# Nanobody mutations against a bacterial rhodanese domain-containing protein

Target sequence: MITDATKNIRIVSTPEPEDLIIDVRHPSEVEELPLPLDTSIILQIPFFTLLEKLHELNPSQNYLIYCDKGVMSRLQANILWEKGFHKVGILKSPIN

Starting nanobody, numbered sequentially along the chain: EVQLVESGGGLVQAGGSLRLSCVASGIDVSLDALAWYRQPPGNERDWVATIYEEGIYYADSVKGRFTVSRDNAKNTLYLQMNSLEPEDTATYYCWDYLKEIWGQGTLVTVSS

This is the structural model for those sequences.
């Protein structure tokens, strides 16, 4: 049983080359305000589908979870961490 | 023991309203991330709405018609459903993201 005090979820404003970004926003929000990250690979996985798609993700991969306000990205990053994704982080917005 | 119990479902005519309740025990409704899902007859469970901290999120199909709220004193999550359509017919479940527990569901039937 792991408490929040044992989690080490990084929060960054700039992705590293090994980071894959998971944009958990609803598709309509992505359409209205696309992420301006030309050099990053972005996976569009809405937060309400993320758990059912966990088997498609690699727990050893560095992922950065993104949403506009940080609320959903914090929730989803914590869920992924509990599922064995201990390299997961949170991407702060905005990035230029 | 963690438990979520939905209630408030029933038969309602199209255009009508219902308010669903999800009473929680063993969790704090004010702290946990909570959601409403629904399962139409013969179909998969679809996401409806989520509330966590200051964030409230809705599926496009229910925006403007459904409202999520909570009453922390009663440890209860609500779903106010207005302008109901036959397509809203489903068993509605509440879900706690952190405890990963479902309620037992409450059936909503919207007749034309």
């Amino acid at each position: 049983m792991i408490t929040d005090a044992t989690k080490n979820i990084r929060i960054v404003s700039t992705p590293e080359p090994e980071d894959l970004i998971i944009d958990v926003r609803h598709p309509s929000e992505v359409e209205e305000l696309p992420l301006p990250l030309d050099t990053s690979i972005i996976l569009q996985i809405p937060f309400f589908t993320l758990l059912e798609k966990l088997h498609e993700l690699n727990p050893s991969q560095n992922y950065l979870i993104y949403c506009d306000k940080g609320v959903m990205s914090r929730l989803q990053a914590n869920i992924l961490w509990e599922k064995g994704f201990h390299k997961v982080g949170i991407l702060k917005s905005p990035i230029n | 023991e963690v438990q979520l119990v939905e209630s408030g479902g029933g038969l309602v005519q199209a255009g009508g309203s219902l308010r669903l309740s999800c009473v929680a025990s063993g969790i704090d409704v004010s702290l946990d991330a909570l959601a409403w899902y629904r399962q139409p007859p013969g179909n998969e469970r679809d996401w409806v709405a989520t509330i966590y901290e200051e964030g409230i999120y809705y599926a496009d199909s229910v925006k403007g018609r459904f409202t999520v709220s909570r009453d922390n004193a009663k440890n209860t999550l609500y779903l106010q459903m207005n302008s109901l359509e036959p397509e809203d017919t489903a068993t509605y479940y509440c879900w706690d993201y952190l405890k990963e527990i479902w309620g037992q569901g409450t059936l909503v039937t919207v007749s034309s």

All structures and binding changes here are computed predictions, not experimental observations.

## Trial 1: A to L at position 33, G to E at position 55

The nanobody's A33 (CDR1) rests on target L75, while its G55 (CDR2) only grazes target V71. What happens when both grow?

Prediction: Computed binding goes down sharply, and no reliable bound arrangement emerges. Crowding is possible, but neither mutation can be singled out.

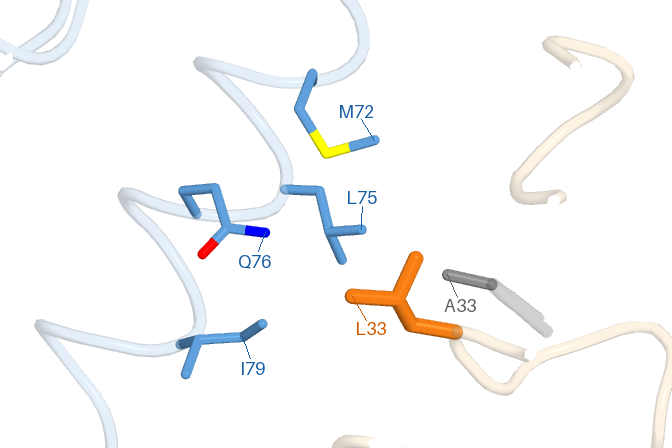
A to L at position 33 near target M72, L75, Q76 and I79, with the old side chain gray, the new orange and the target blue. Only one of the repeated predictions is pictured each time, with dashes for its possible hydrogen bonds; only those that persist from model to model count as bonds in the text.

## Trial 2: T to R at position 50, Y to F at position 52

In CDR2, T50 touches target F47, and Y52 lies against target V71 and L75. How does adding a charge and removing a hydroxyl fare?

Prediction: The pair is predicted to destabilize the complex severely, leaving its geometry uncertain. Long, charged arginine may suit this nonpolar patch poorly.

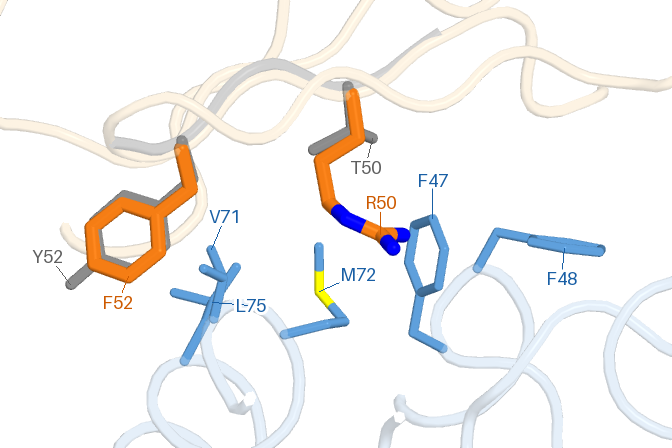
Mutations at positions 50 and 52, overlaid on the earlier pose, near target F47, V71 and L75.

## Trial 3: T to R at position 50, L to S at position 98

L98 (CDR3) contacts target L75. What if a small, polar serine there accompanies the arginine beside target F47?

Prediction: This is a far poorer predicted binder, without a dependable placement. Arginine is again suspect, though losing leucine's hydrophobic surface could also matter.

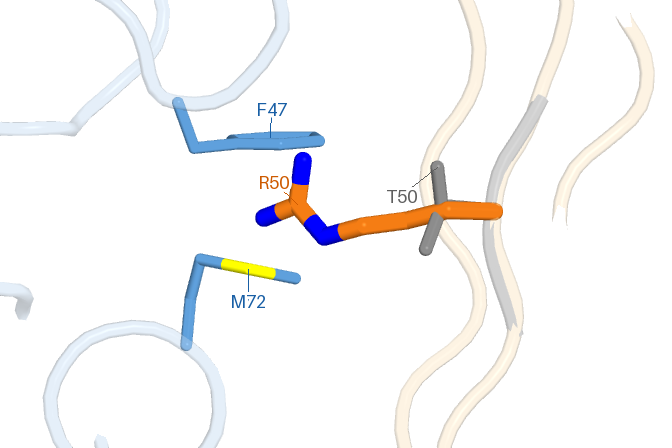
T to R at position 50, overlaid on the earlier pose, near target F47 and M72.

## Trial 4: T to V at position 50, Y to F at position 57

T50 and Y57 (CDR2) both meet target F47, and Y57 also reaches target M72. Does removing their hydroxyls matter?

Prediction: The variant comes out far behind, with no trustworthy complex. Shapes barely change, so a hydroxyl may matter, although the contacts do not show why.

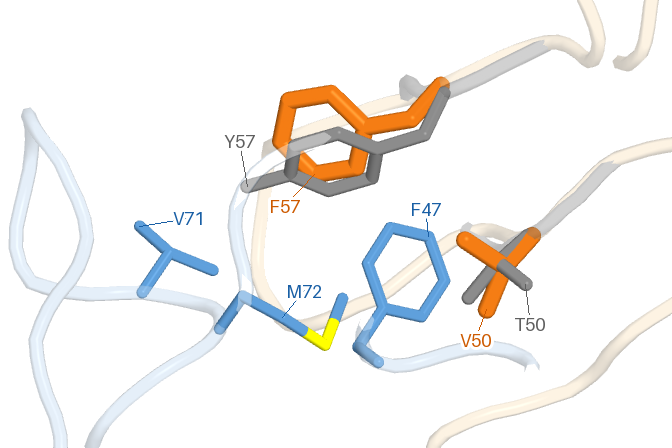
Mutations at positions 50 and 57, overlaid on the earlier pose, near target F47, V71 and M72.

## Trial 5: Y to F at position 97

Y97 (CDR3) leans on target L75 and I79. How does the ring fare without its hydroxyl?

Prediction: The mutation is predicted to be very harmful, and the docking becomes uncertain. Tyrosine's nonpolar contacts leave this unexplained.

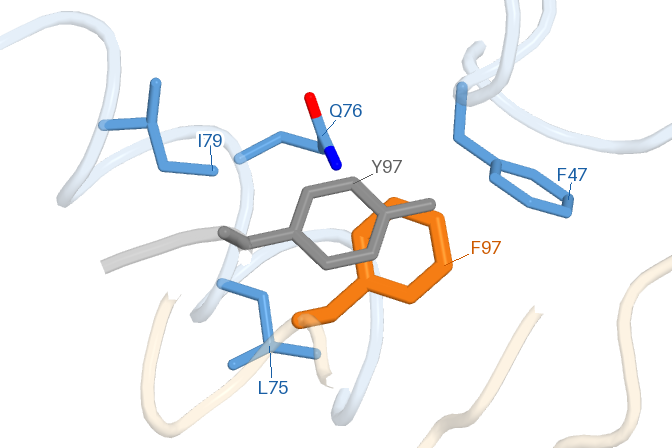
Y to F at position 97 near target F47, L75, Q76 and I79.

## Trial 6: Y to M at position 97

What if a flexible chain replaces that ring against target L75 and I79?

Prediction: Computed binding goes up, and this becomes the current lead. M97 keeps both contacts, the binder's L98 gains target I79, and framework D60 hydrogen-bonds to target S28. Methionine may mold to the helix, letting the nanobody settle differently.

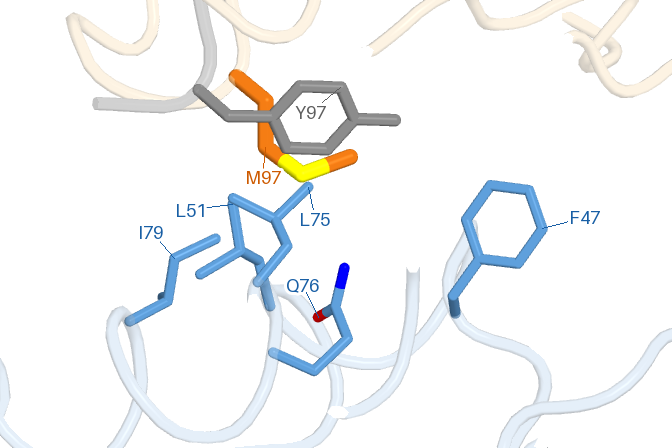
Y to M at position 97 near target F47, L51, L75 and I79.

## Trial 7: T to I at position 50, Y to L at position 52

T50 meets target F47, and Y52 covers target V71 and L75. How do branched hydrocarbon side chains compare?

Prediction: They fall far behind the current lead, with no convincing bound structure. Hydrophobicity alone seems insufficient here.

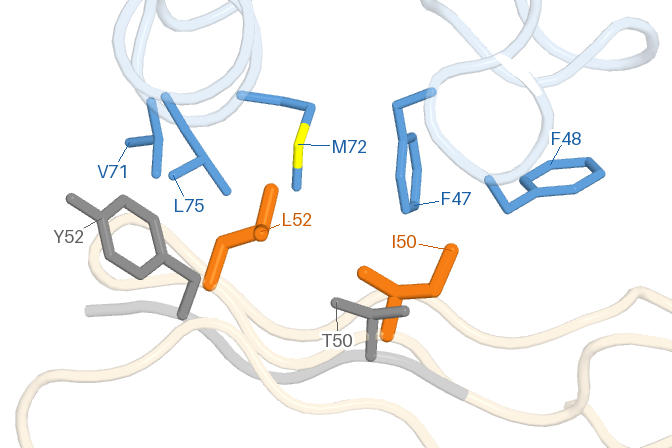
Mutations at positions 50 and 52, overlaid on the earlier pose, near target F47, V71 and L75.

## Trial 8: S to R at position 30

S30 (CDR1) has no lasting contact with the target. What does a long, positive side chain do?

Prediction: The mutation is predicted to be harmless but brings no gain, and is not kept. R30 also makes no persistent contact, which probably explains the indifference.

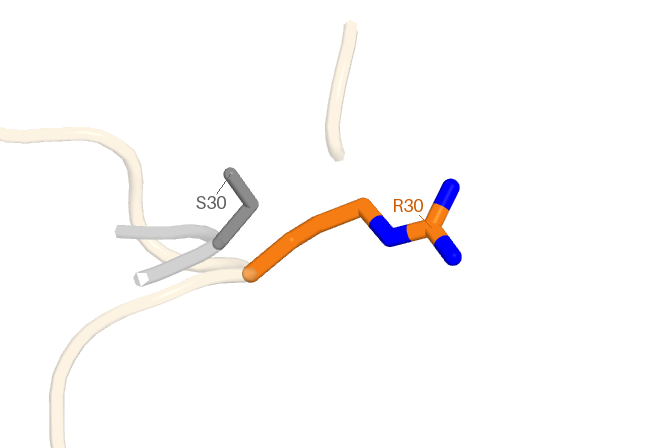
S to R at position 30, with no target residue close enough to draw.

## Trial 9: G to E at position 55

G55 merely brushes target V71. What does glutamate do on its own?

Prediction: It is predicted to stabilize the complex and joins M97 in the current lead. E55 lies against target V71 and K69, forming a salt bridge with the lysine, a likely source of the gain. This points to L33 as the problem in trial 1, although position 97 also differed.

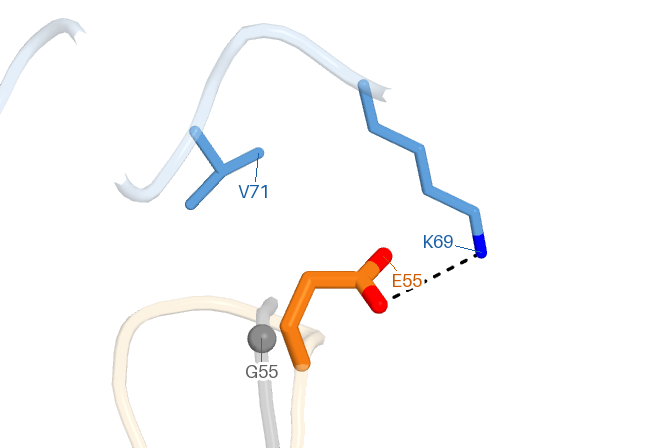
G to E at position 55 near target K69 and V71.

## Trial 10: Y to I at position 57

Y57 spans target F47 and M72. How does isoleucine compare?

Prediction: Computed binding goes down steeply. I57 touches the same residues and the binder's A33 picks up target L75, but D60 loses its hydrogen bond to target S28. The broad tyrosine may help set the binding angle.

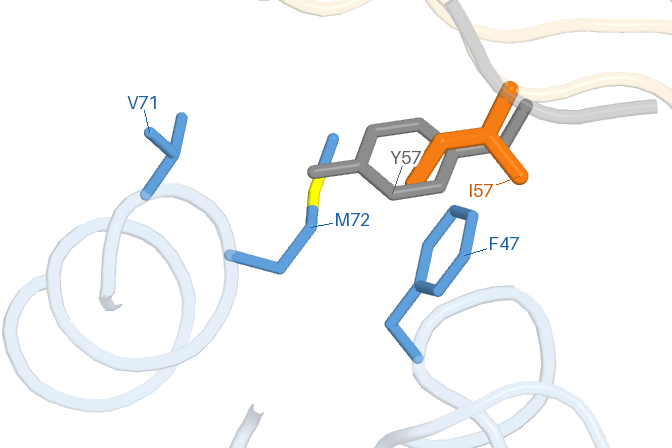
Y to I at position 57 near target F47, V71 and M72.

## Trial 11: E to Q at position 55, M to W at position 97

E55 pairs with target K69, while M97 sits on target L75 and I79. What follows from neutralizing one and enlarging the other?

Prediction: The result is a much poorer predicted binder. Q55 trades the salt bridge for a hydrogen bond, and W97 additionally reaches target F47 and L51. The binder's A33 and Y52 gain contacts, but its W47, W95 and L98 lose target H26, L51 and I79, respectively. Tryptophan may displace its neighbors, though the lost charge could contribute.

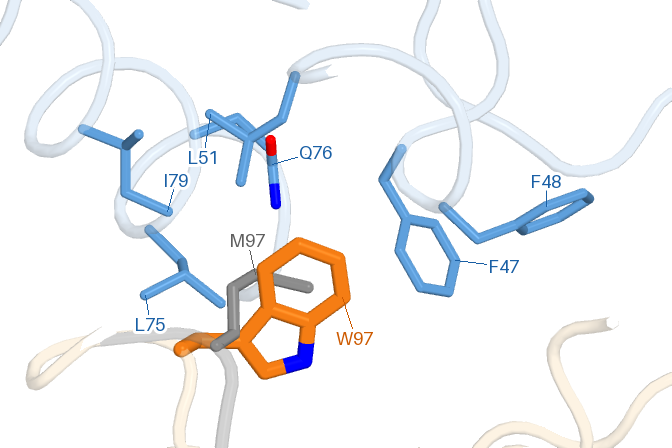
M to W at position 97 near target F47, L51, L75 and I79.

## Trial 12: E to D at position 55

E55 touches target K69 and V71. Does length matter when the charge stays?

Prediction: Aspartate comes out behind. The salt bridge survives, but the packing against both residues disappears, suggesting that glutamate's extra carbon is useful.

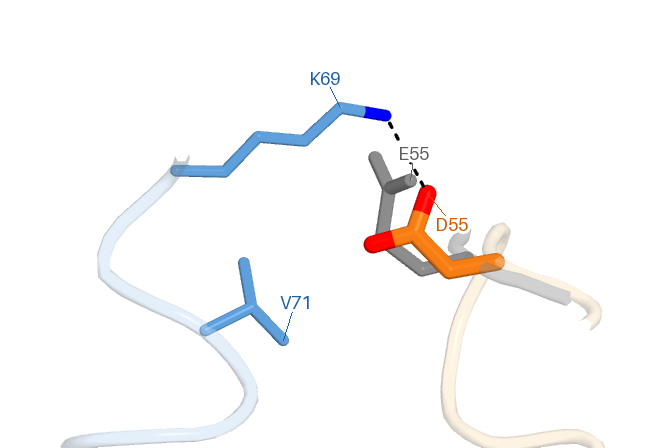
E to D at position 55 near target K69 and V71.

## Trial 13: M to Q at position 97, K to R at position 99

M97 contacts target L75 and I79, while K99 (CDR3) has no regular partner. How do glutamine and arginine fare?

Prediction: Together they are predicted to be harmful. Q97 hydrogen-bonds to target Q76 and keeps I79 but loses L75, and the binder's L98 leaves I79. R99 finds no partner either, so reduced nonpolar packing is the likelier cause.

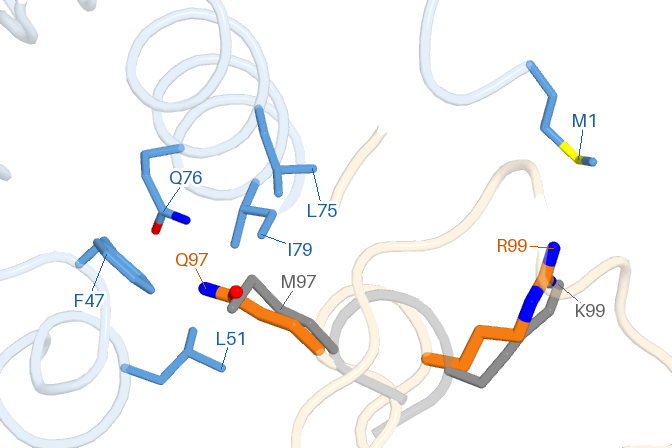
Mutations at positions 97 and 99 near target L75, Q76 and I79.

## Trial 14: E to Q at position 55, M to Y at position 97

E55 bridges to target K69, and M97 meets target L75 and I79. What if glutamine accompanies the original tyrosine?

Prediction: Computed binding goes down. Q55 keeps only target V71. Y97 retains methionine's partners and the binder's A33 gains target L75, but W95 and L98 lose target L51 and I79. Both mutations may contribute; the milder drop than in trial 11 suggests tyrosine fits better than tryptophan.

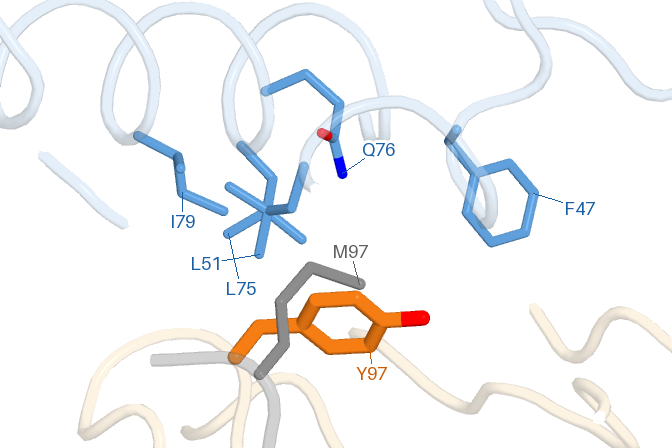
M to Y at position 97 near target F47, L51, L75 and I79.

## Trial 15: T to A at position 50, Y to L at position 52

T50 touches target F47, and Y52 target V71 and L75. What happens when both shrink?

Prediction: The pair is predicted to destabilize the complex greatly. Those contacts persist and L52 adds target M72, but the binder's M97 shifts toward target F47, and both it and L98 lose I79. The smaller side chains may let the interface slip.

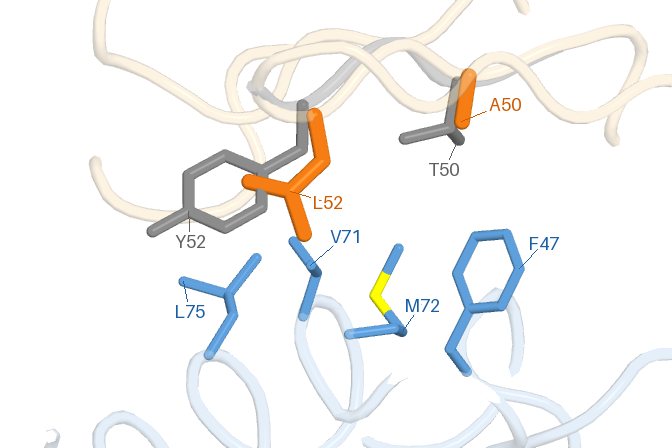
Mutations at positions 50 and 52 near target F47, V71, M72 and L75.

## Trial 16: Y to W at position 52

How does a larger ring compare with Y52 against target V71 and L75?

Prediction: Tryptophan gives a poorer predicted binder. It keeps both partners and adds a hydrogen bond to the V71 backbone, so the contacts do not explain the decline.

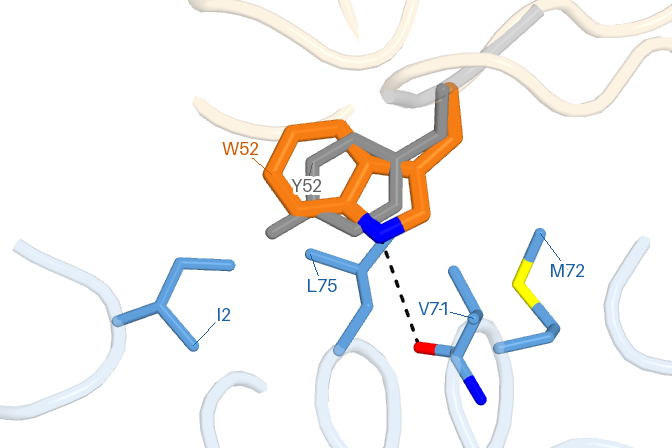
Y to W at position 52 near target I2, V71, M72 and L75.

## Trial 17: D to S at position 32, I to L at position 56

Neither D32 (CDR1) nor I56 (CDR2) consistently touches the target. Does changing them matter?

Prediction: The pair comes out ahead and joins the current lead. Neither new residue makes a lasting contact, so any benefit is presumably indirect, perhaps through loop shape or charge, and cannot be assigned to either alone.

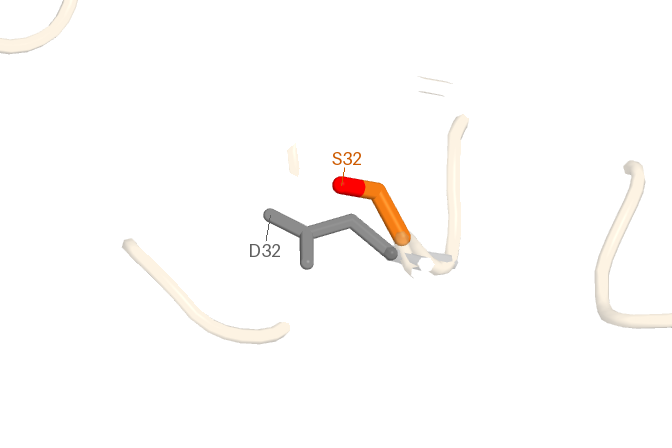
D to S at position 32, with no target residue close enough to draw.

## What this target wants from a binder

The best design carries S32, E55, L56 and M97. It is a far better predicted binder than the start, with a confidently modelled interface.

Final sequence: EVQLVESGGGLVQAGGSLRLSCVASGIDVSLSALAWYRQPPGNERDWVATIYEEELYYADSVKGRFTVSRDNAKNTLYLQMNSLEPEDTATYYCWDMLKEIWGQGTLVTVSS

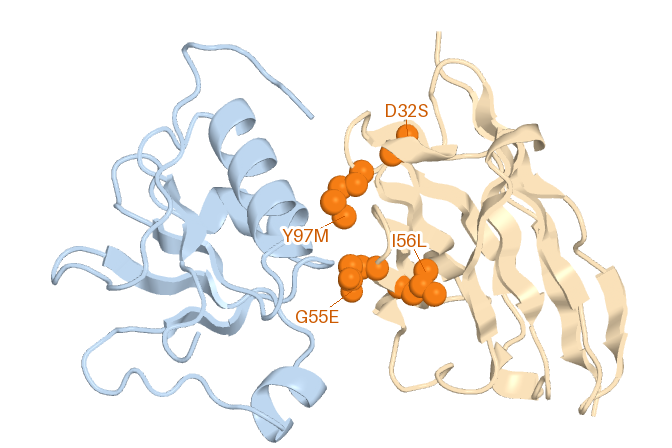
The final complex, with the target pale blue, the nanobody pale orange and mutated side chains as orange spheres.

The predictions favor closely fitted cover for the target's hydrophobic patch. Flexible, nonpolar M97 meets target F47, L75 and I79, supported by the binder's L98, while W47 covers target H26, F47 and F48, and W95 meets target L51. Small T50 and aromatic Y52 and Y57 are best retained, although position 50 was never changed alone.

Around this patch, the predictions favor acidic side chains: binder E53, E55 and E100 pair with target R74, K69 and K83, and glutamate beats aspartate at position 55. Framework Y37 and D60 add hydrogen bonds to the target's F48 backbone and S28.

The predictions argue against rings or a polar amide at position 97, neutralizing position 55, and replacing the tyrosines at 52 and 57. Extra contacts are no guarantee of better computed binding, especially when neighbors lose theirs.